Nanobody substitutions against a Novosphingobium DUF3617 family protein

The nanobody covers a face of β-strands, and a neighbouring helix, on a DUF3617 family protein from Novosphingobium. The strands mix serines and threonines with exposed arginines and a hydrophobic patch, which runs up to the helix.

The target sequence, possibly one domain of the protein: MFFPLFLALAAPAAEVVPEDRMRLEGRCTYNQEVLKHRDDTVLAQCDAVALDDRENDTASIAFDLRSWDVTMLRFQGKMTGPDTMTVRQLTLRNGTRDEATGSCRIFRVEGRVSVVSCLATIRGRAYAANIDVSHNQN

The starting nanobody: QVQLVESGGGLVQSGDSLRLSCTASGRTIDNFRMGWYRQAPGKRRELVADIIKSYFIMYADSVKGRFTISRDNTKDTVYLQMNSLKPEDTAVYYCNADDLKTGVNYWGKGTQVTVSS

Co-folded model of the target and the binder:
């Protein structure tokens, strides 16, 4: 269960209270076939992913570039299967949030997350993130 | 209303190949994220491969280099070519379709793959 810390501890009356979330480190990677589509698909750079599967049926998968302290893409929607999220909303690096359609899937090896793969579109433009998780690499 | 029908399973020997097919009826699959899952007896169902559009393809690490997913939207069919099969690949294989516009998810009934030594 995950909850991204969102914002503005400086907000006057409200604190953002983070809930449990899983944050995994890795590297966004794309095979050559995917790279051929960079003219019509935005491929995010990333070195971390935050999974937030709240029990109120809201789920969020955010791809971060920690060296720049920025969320590159945040996919939000609902879990519709055991490792599948249907995307309804996408937040871009500049904070723009818009209705989107797409899907995220979580690959596991022996129960541990090994890949998180998302793609969604806003008005015909595709945005993708694929992180290979560097879990316990030593 | 979408129905998914898998075919191509069977009993084979280690090292053999099989090609699974999953054909959709009721709607075209152009706007679907398609995937193959498998479940061995006593184990959790796991994602094997998926494909969005014709090019955004992912595989589980255990099958990379041996399995290939592809789709033919003119036949509303997705394929899983399985090469160099191992006894560990023995499972019921399920086709899954996720309608990207509506969020509705569809499952096939599965096809058995059994790989003997």
């Amino acid at each position: 269960m995950f909850f991204p810390l969102f914002l503005a501890l400086a907000a006057p009356a409200a604190e953002v209270v983070p809930e449990d979330r899983m944050r995994l480190e890795g590297r966004c990677t794309y095979n050559q076939e995917v790279l051929k589509h960079r003219d019509d698909t935005v491929l995010a750079q990333c070195d971390a992913v935050a999974l937030d599967d709240r029990e109120n049926d809201t789920a969020s998968i955010a791809f971060d570039l920690r060296s720049w302290d920025v969320t590159m893409l945040r996919f939000q929607g609902k879990m519709t299967g055991p490792d599948t999220m249907t995307v309804r909303q996408l937040t871009l690096r500049n904070g723009t949030r818009d209705e989107a359609t797409g899907s995220c899937r979580i690959f596991r090896v022996e129960g541990r997350v090994s890949v998180v793969s998302c793609l969604a579109t806003i008005r015909g433009r595709a945005y993708a993130a694929n992180i290979d998780v560097s879990h316990n690499q030593n | 209303q979408v129905q998914l029908v898998e075919s191509g399973g069977g009993l084979v020997q280690s090292g053999d190949s099989l090609r699974l097919s999953c054909t959709a009826s009721g709607r075209t699959i152009d706007n679907f994220r398609m995937g193959w899952y498998r479940q061995a007896p006593g184990k959790r169902r796991e994602l094997v491969a998926d494909i969005i559009k014709s090019y955004f393809i992912m595989y589980a690490d255990s099958v990379k280099g041996r399995f290939t997913i592809s789709r033919d939207n003119t036949k509303d069919t997705v394929y899983l070519q399985m090469n160099s099969l191992k006894p560990e690949d023995t499972a019921v294989y399920y086709c899954n379709a996720d309608d990207l516009k509506t969020g509705v998810n569809y499952w096939g009934k599965g096809t058995q793959v059994t790989v003997s030594s």

Residues are numbered sequentially along each chain, not by an antibody scheme. At the start, the binder's CDR2 lies across target Phe107, Leu119 and Ala128 and reaches Val34 and His37 in the helix. CDR3 lies by target Arg88, Gly102 and Ser103, while all three CDRs and the framework meet target Arg105. All structures and binding effects described here come from computation, not from experiment.

1. Asp50Ser changes a CDR2 residue that rests against target Arg105 and forms a salt bridge with it. Predicted affinity falls, and the starting nanobody remains the best design so far. The mutant cannot be placed reliably on the target, so its contacts are unknown. Serine probably gives up the charge pairing while being too small to offer much packing in exchange.

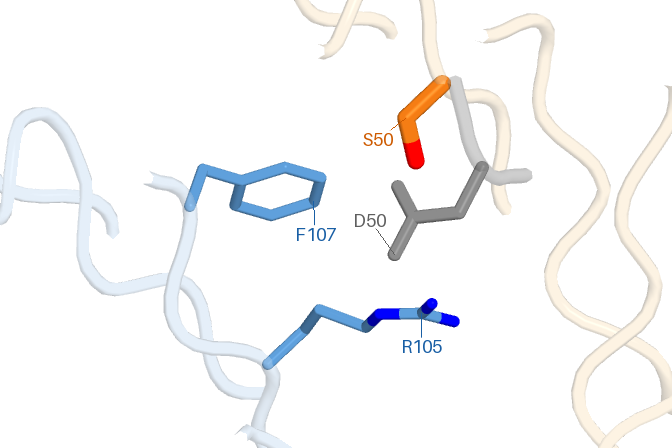
Binder Asp50Ser beside target Arg105 and Phe107, with the old side chain in gray, the new one in orange and target residues in blue. Each close-up shows one of several predicted models, with close polar atoms joined by dashes; the text counts only contacts that most of the models share.

2. Tyr55Trp and Asp98Leu are made together. In CDR2, Tyr55 touches target Val34 and His37 and hydrogen-bonds to Thr41; in CDR3, Asp98 hydrogen-bonds to target Ser103. The mutant far outperforms the starting design in silico, and both substitutions are kept. Trp55 spreads over target Glu33, Val34, His37, Thr41 and Leu119, while Leu98 meets target Thr84. Hydrogen bonds also appear between the backbone of binder Ile57 and target Asn31, and between binder Asn105 and the backbone of target Thr80. The larger ring may fill the space between helix and strands better, but the gain cannot be assigned to either substitution alone.

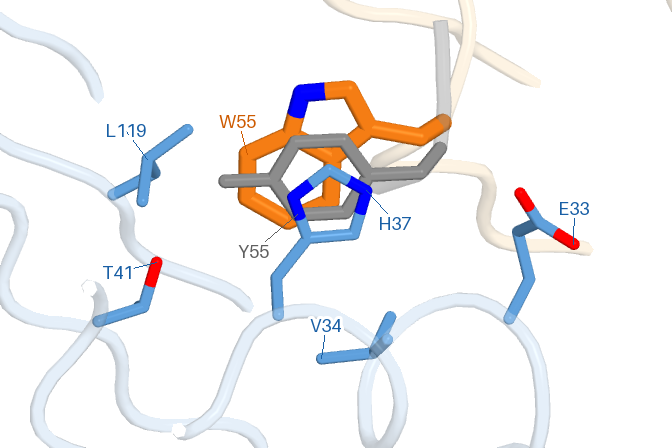
Binder Tyr55Trp among target Glu33, Val34, His37, Thr41 and Leu119.

3. Met58Thr replaces a CDR2 side chain lying against target Phe107 and Asn130. Predicted affinity rises sharply, making this the best design so far. Thr58 keeps the contact with Phe107 and both touches and hydrogen-bonds to target Ser117, whose backbone also gains a hydrogen bond from binder Arg33. Threonine probably suits this mixed site because it offers a methyl group to the aromatic ring and a hydroxyl to the serine.

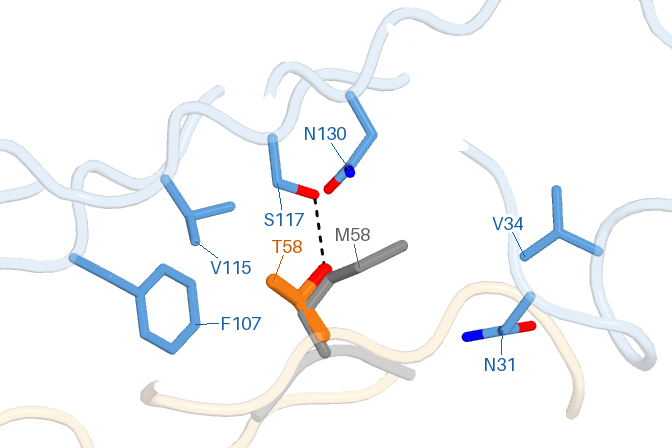
Binder Met58Thr with nearby target residues, including Phe107, Ser117 and Asn130.

4. Phe56Asp exchanges a CDR2 ring that contacts target Val34, Cys118, Leu119 and Ala128 for a short acidic side chain. The substitution is predicted to be severely damaging and is dropped. No dependable binding arrangement emerges. The likely cause is that aspartate removes the ring's packing and brings a charge to a nonpolar patch, where little can compensate it for losing water.

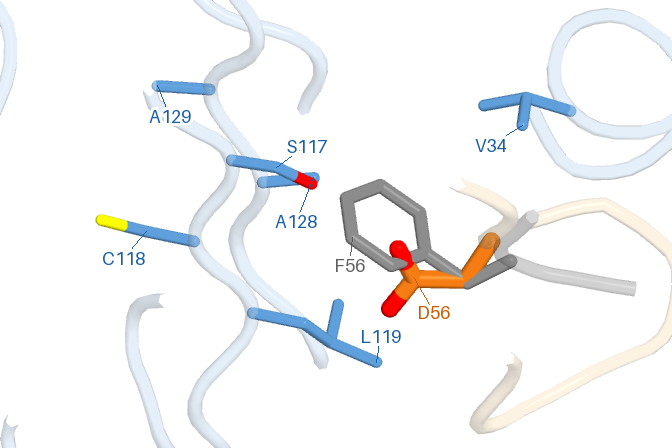
Binder Phe56Asp laid onto the earlier design's pose, near target Val34, Cys118, Leu119 and Ala128.

5. Trp55Tyr is combined with Lys101Asp. In the best design so far, Trp55 covers target Glu33, Val34, His37 and Thr41, and Lys101 in CDR3 hydrogen-bonds through its backbone to target Arg88. By the model, this mutant is far less likely to bind, and neither substitution is kept. Its position on the target is too uncertain for contacts to be read. A smaller ring may cover the helix less well, and the charge reversal may disturb CDR3, but the two effects cannot be separated.

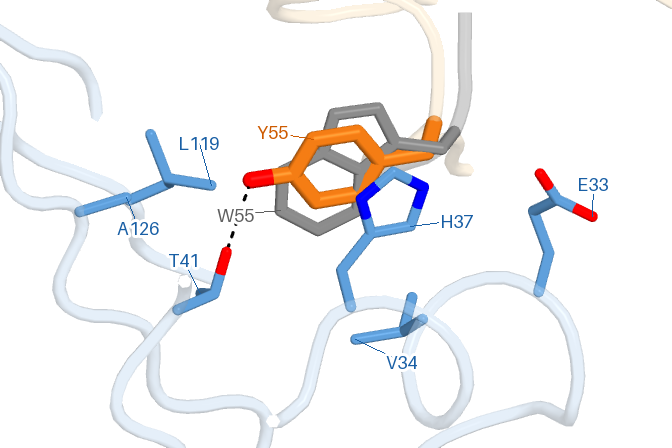
Binder Trp55Tyr near target Glu33, Val34, His37, Thr41 and Leu119.

6. Arg33Ser shortens a CDR1 residue that hydrogen-bonds to the side chains and backbones of target Ser103 and Ser117 and lies against the similarly charged target Arg105. Predicted affinity rises, and Ser33 is carried forward. The serine hydrogen-bonds to Arg105, as framework Tyr37 now does too. Binder Asp50 gains packing against that arginine, and binder Lys53 against target Leu119. Removing a bulky positive neighbour from Arg105 seems to be worth more than the lost hydrogen bonds.

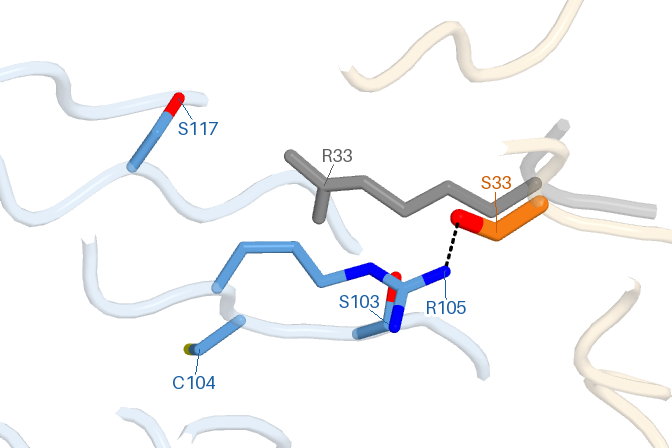
Binder Arg33Ser beside target Ser103, Cys104, Arg105 and Ser117.

7. Trp55Val puts a small branched side chain in place of the ring covering target Glu33, Val34, His37 and Thr41. In silico the mutant underperforms the best design so far by a wide margin, so tryptophan stays. Val55 reaches only His37, and binder Lys53 leaves target Leu119. New contacts of binder Phe56 with target Tyr30, and of binder Ile57 with target Glu33, do not make up the loss. This site appears to need a broad surface, with hydrophobic character alone being insufficient.

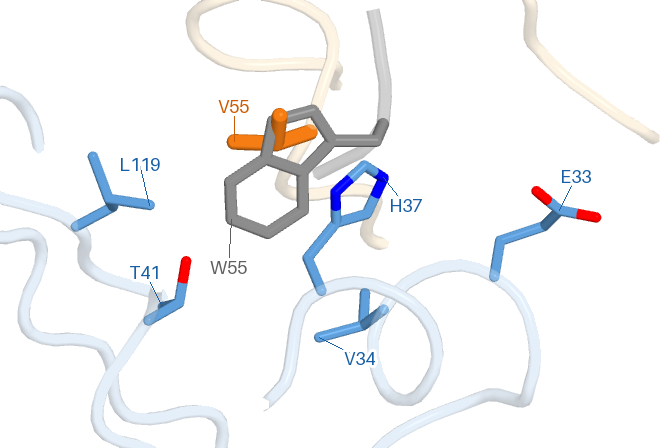
Binder Trp55Val among target Glu33, Val34, His37, Thr41 and Leu119.

8. Asp50Arg reverses the charge of the CDR2 residue that touches and pairs with target Arg105. The model makes this mutant less likely to bind, and Asp50 is retained. Arg50 still lies against Arg105 and hydrogen-bonds to target Ser117. Binder Thr58 gains a hydrogen bond to target Asn130, while binder Phe56 loses contact with Ser117. Turning attraction into repulsion probably outweighs the new bonds, in keeping with the predicted benefit of removing binder Arg33.

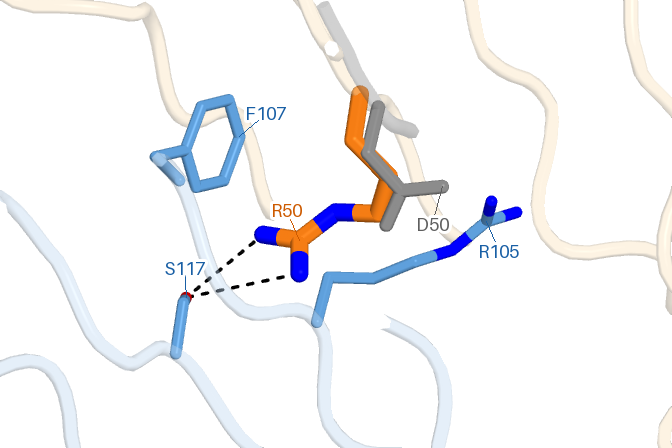
Binder Asp50Arg beside target Arg105, Phe107 and Ser117.

9. Gly103Arg adds a long side chain where CDR3 only grazes target Thr80, Thr86 and Arg88. Predicted affinity is about the same, and the substitution is not adopted. Arg103 contacts Thr86 and Arg88 and hydrogen-bonds to the backbones of target Val87 and Ala100. Binder Tyr37 engages target Pro82, and binder Asn105 gains a hydrogen bond to Thr80. These gains may be cancelled by the like charge near Arg88, the loss of its hydrogen bonds to binder Leu100 and Lys101, and the separation of binder Phe56 from target Ser117.

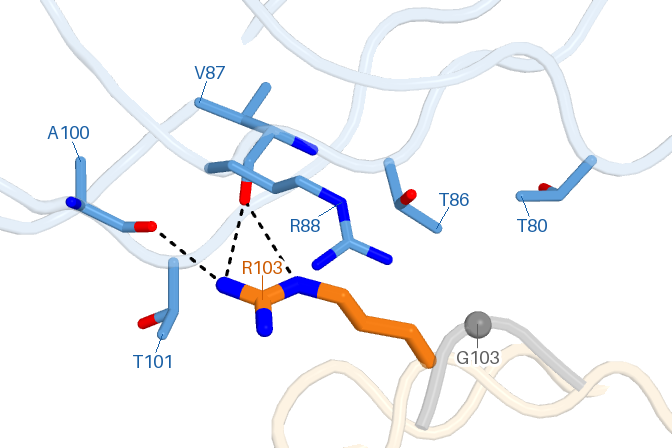
Binder Gly103Arg near target Thr80, Thr86, Val87, Arg88 and Ala100.

10. Leu100Met alters a CDR3 residue that lies over target Gly102 and Ser103 and hydrogen-bonds through its backbone to target Arg88. The substitution is predicted to be tolerated without benefit, so leucine stays. Met100 makes the same contacts, presumably because a nonpolar side chain of similar size serves equally well over these small residues.

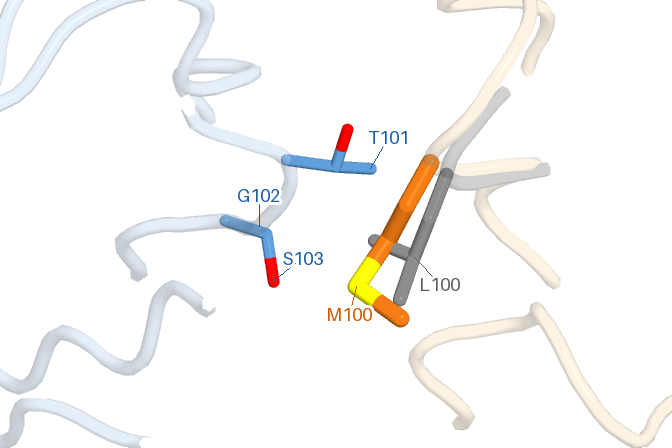
Binder Leu100Met beside target Thr101, Gly102 and Ser103.

11. Asp50Tyr puts an aromatic ring in place of the salt-bridge partner of target Arg105. In silico the mutant is level with the best design so far and does not replace it. Tyr50 lies against target Arg105, Phe107 and Ser117 and hydrogen-bonds to the side chain and backbone of target Ser103. Binder Ser33 also bonds to Ser103, binder Ala60 meets Phe107, and binder Trp55 takes over from Lys53 at target Leu119. Wider packing and new hydrogen bonds can apparently stand in for the salt bridge.

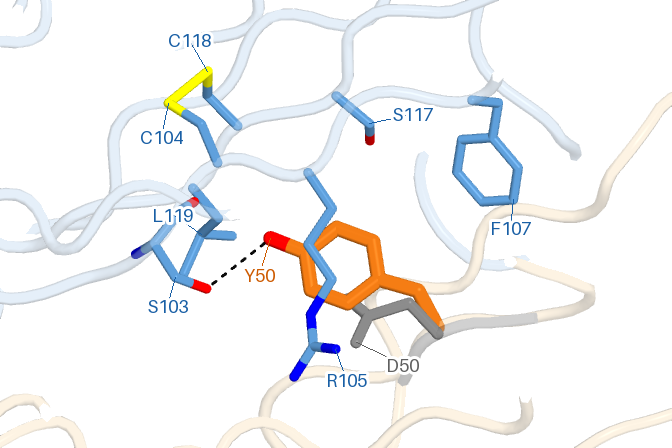
Binder Asp50Tyr among target Ser103, Arg105, Phe107, Ser117 and Leu119.

12. Gly103Thr places a small branched residue at the CDR3 position that skims target Thr80, Thr86 and Arg88. By the model, binding is about as likely as before, and glycine is retained. Thr103 settles against Thr86, a contact that is probably too peripheral to matter.

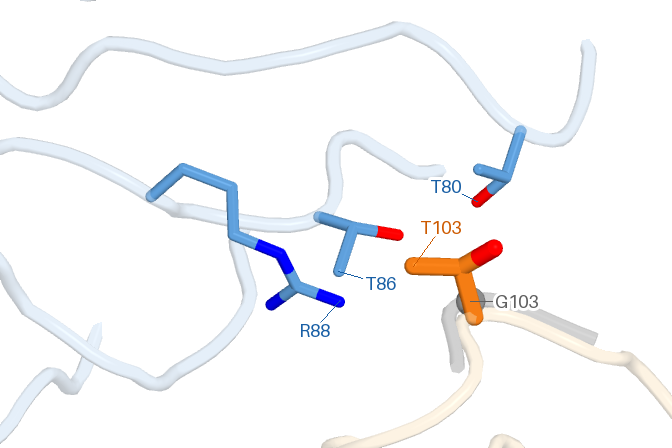
Binder Gly103Thr near target Thr80, Thr86 and Arg88.

13. Leu100Thr introduces a shorter, more polar residue where leucine covers target Gly102 and Ser103 and its backbone bonds to target Arg88. Predicted affinity holds steady, and the best design so far is unchanged. Thr100 keeps the backbone bond and the Gly102 contact but no longer covers Ser103, while binder Trp55 picks up target Leu119. The backbone may contribute more here than the side chain does.

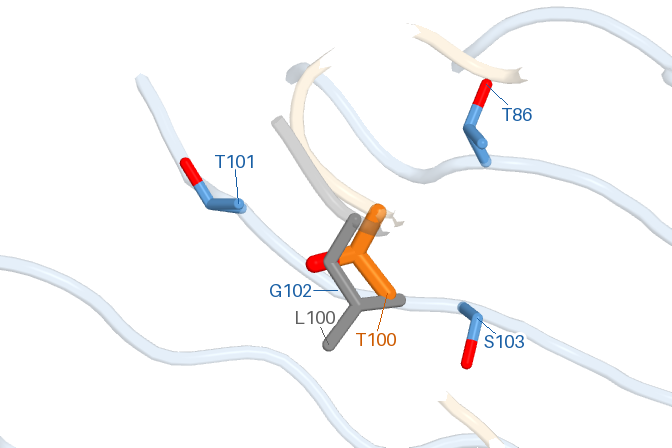
Binder Leu100Thr beside target Thr86, Thr101, Gly102 and Ser103.

14. Leu98Ser trims a CDR3 side chain that now rests against target Thr86 and Arg105. The change is predicted to be tolerated, but with no gain it is not kept. Ser98 makes only glancing contact with target Thr84 and Arg105, and binder Leu100 loses its backbone bond to target Arg88. The contacts do not explain why these losses cost so little. Leucine seems dispensable here, which suggests, without proving it, that Trp55 supplies much of the gain in the second mutant.

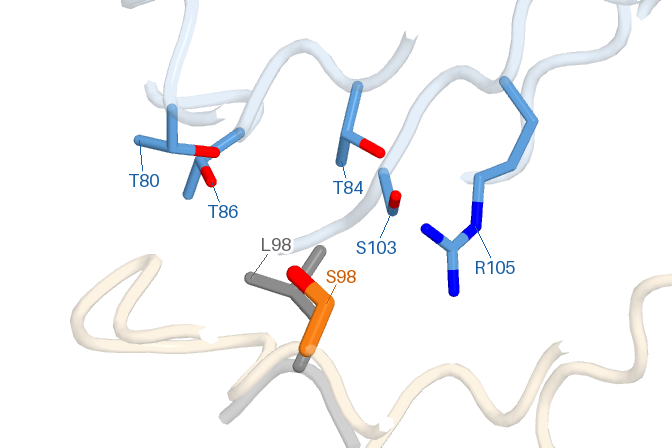
Binder Leu98Ser near target Thr80, Thr84, Thr86, Ser103 and Arg105.

15. Lys101Arg swaps one positive side chain for another at a CDR3 residue whose backbone hydrogen-bonds to target Arg88. The mutant performs much like the best design so far in silico, and lysine stays. Arg101 makes the same backbone bond, and the likely reason for the tie is that neither side chain engages the target.

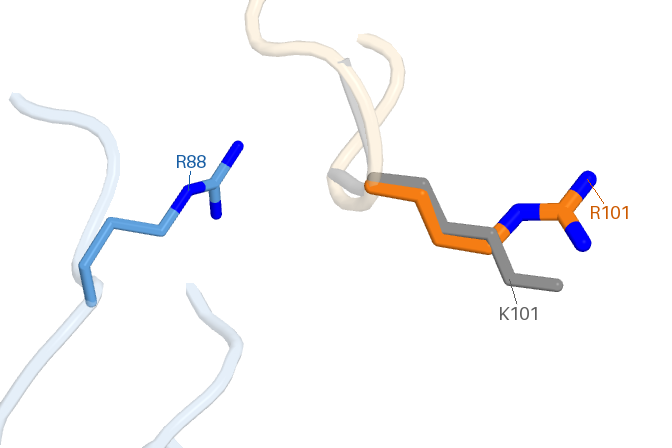
Binder Lys101Arg beside target Arg88.

16. Ile57Val removes a carbon from a CDR2 residue that now only brushes target Asn31. There is no appreciable change in predicted affinity, so isoleucine is retained. Val57 hydrogen-bonds to Asn31 through its backbone, and binder Trp55 reaches target Leu119. Isoleucine makes the same bond in the second mutant, so the choice between these side chains probably matters little.

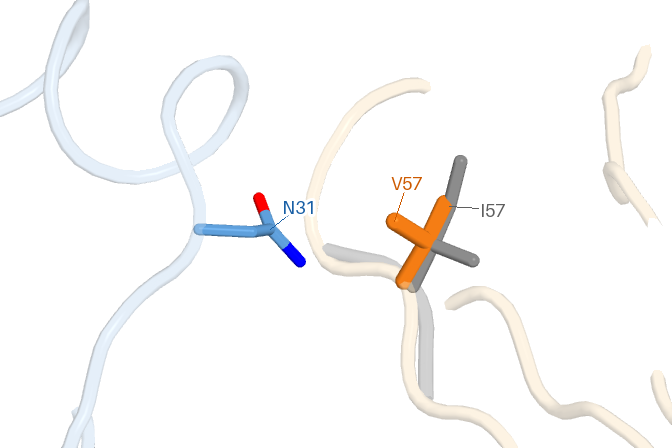
Binder Ile57Val beside target Asn31.

17. Leu100Tyr brings a ring to the CDR3 position that covers target Gly102 and Ser103 and makes a backbone bond to target Arg88. The model finds binding about equally likely, and leucine stays. Tyr100 keeps the bond and shifts to target Thr101 and Gly102, while binder Trp55 adds contact with target Leu119. With leucine, methionine, threonine and tyrosine all comparable, this looks like an open surface that selects little for shape.

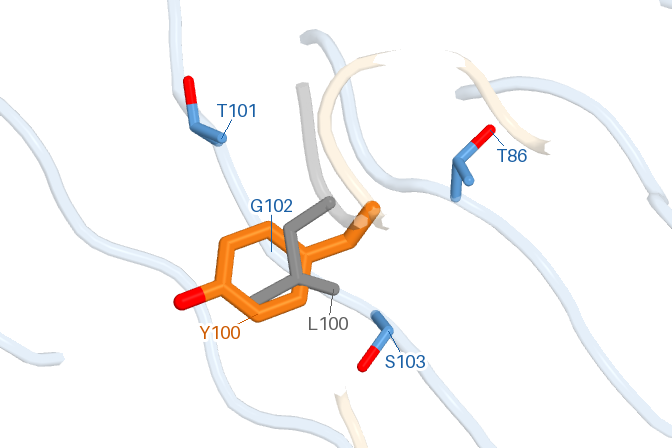
Binder Leu100Tyr near target Thr86, Thr101, Gly102 and Ser103.

18. Asp50Met and Thr102Tyr are made together. Asp50 touches and pairs with target Arg105, while Thr102 in CDR3 scarcely reaches target Arg88. The pair is predicted to be tolerated but brings no advantage, and neither is carried forward. Met50 lies along target Arg105, Phe107 and Ser117, whereas Tyr102 finds no lasting contact. Binder Ser33 and Thr58 gain hydrogen bonds to target Ser103 and Asn130 respectively, binder Trp55 replaces Lys53 at target Leu119, and binder Phe56 leaves Ser117. As with Tyr50, broader packing may offset the lost salt bridge, although Met50 is not tested alone.

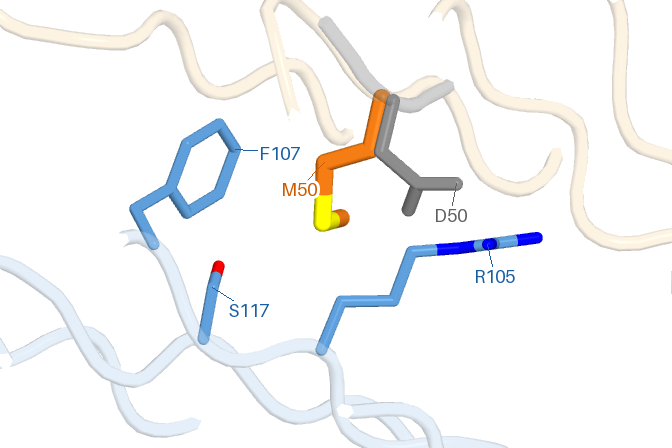
Binder Asp50Met beside target Arg105, Phe107 and Ser117.

The best design overall is the sixth mutant, which carries Arg33Ser, Tyr55Trp, Met58Thr and Asp98Leu. It far outperforms the starting nanobody in silico, and its interface is predicted with confidence.

Its sequence: QVQLVESGGGLVQSGDSLRLSCTASGRTIDNFSMGWYRQAPGKRRELVADIIKSWFITYADSVKGRFTISRDNTKDTVYLQMNSLKPEDTAVYYCNALDLKTGVNYWGKGTQVTVSS

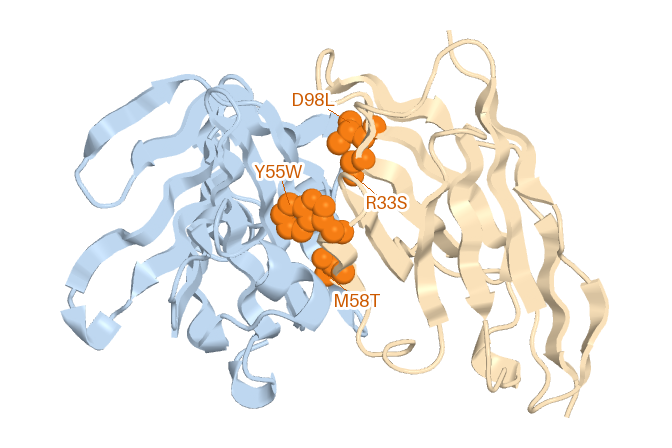
The whole final complex, with the target in pale blue, the binder in pale orange and the side chains that differ from the start as orange spheres.

The predictions favor a binder anchored by CDR2 between the target's helix and strands. That means a broad tryptophan at binder position 55 against target Glu33, Val34, His37 and Thr41, a phenylalanine at 56 on the hydrophobic patch around target Leu119 and Ala128, and a threonine at 58 to match target Phe107 and Ser117. Shrinking Trp55 to valine or replacing Phe56 with aspartate carries a large predicted cost.

Around target Arg105, the predictions favor hydrogen-bond partners, here binder Ser33, Tyr37 and Asn96, and disfavor arginine at binder position 33 or 50. Position 50 does best in the model with either aspartate for the salt bridge or a neutral residue large enough to reach target Phe107 and Ser117, such as tyrosine or probably methionine. Serine there, tried only in the starting design, is predicted to be damaging.

The CDR3 side chains tried at positions 98 and 100 to 103 appear more interchangeable, as do isoleucine and valine at CDR2 position 57, although aspartate at 98 or 101 is never assessed alone. Extra contacts near target Thr86 and Arg88 bring no predicted gain, so the model's clearest preferences are a close CDR2 fit and no competing positive charge beside target Arg105.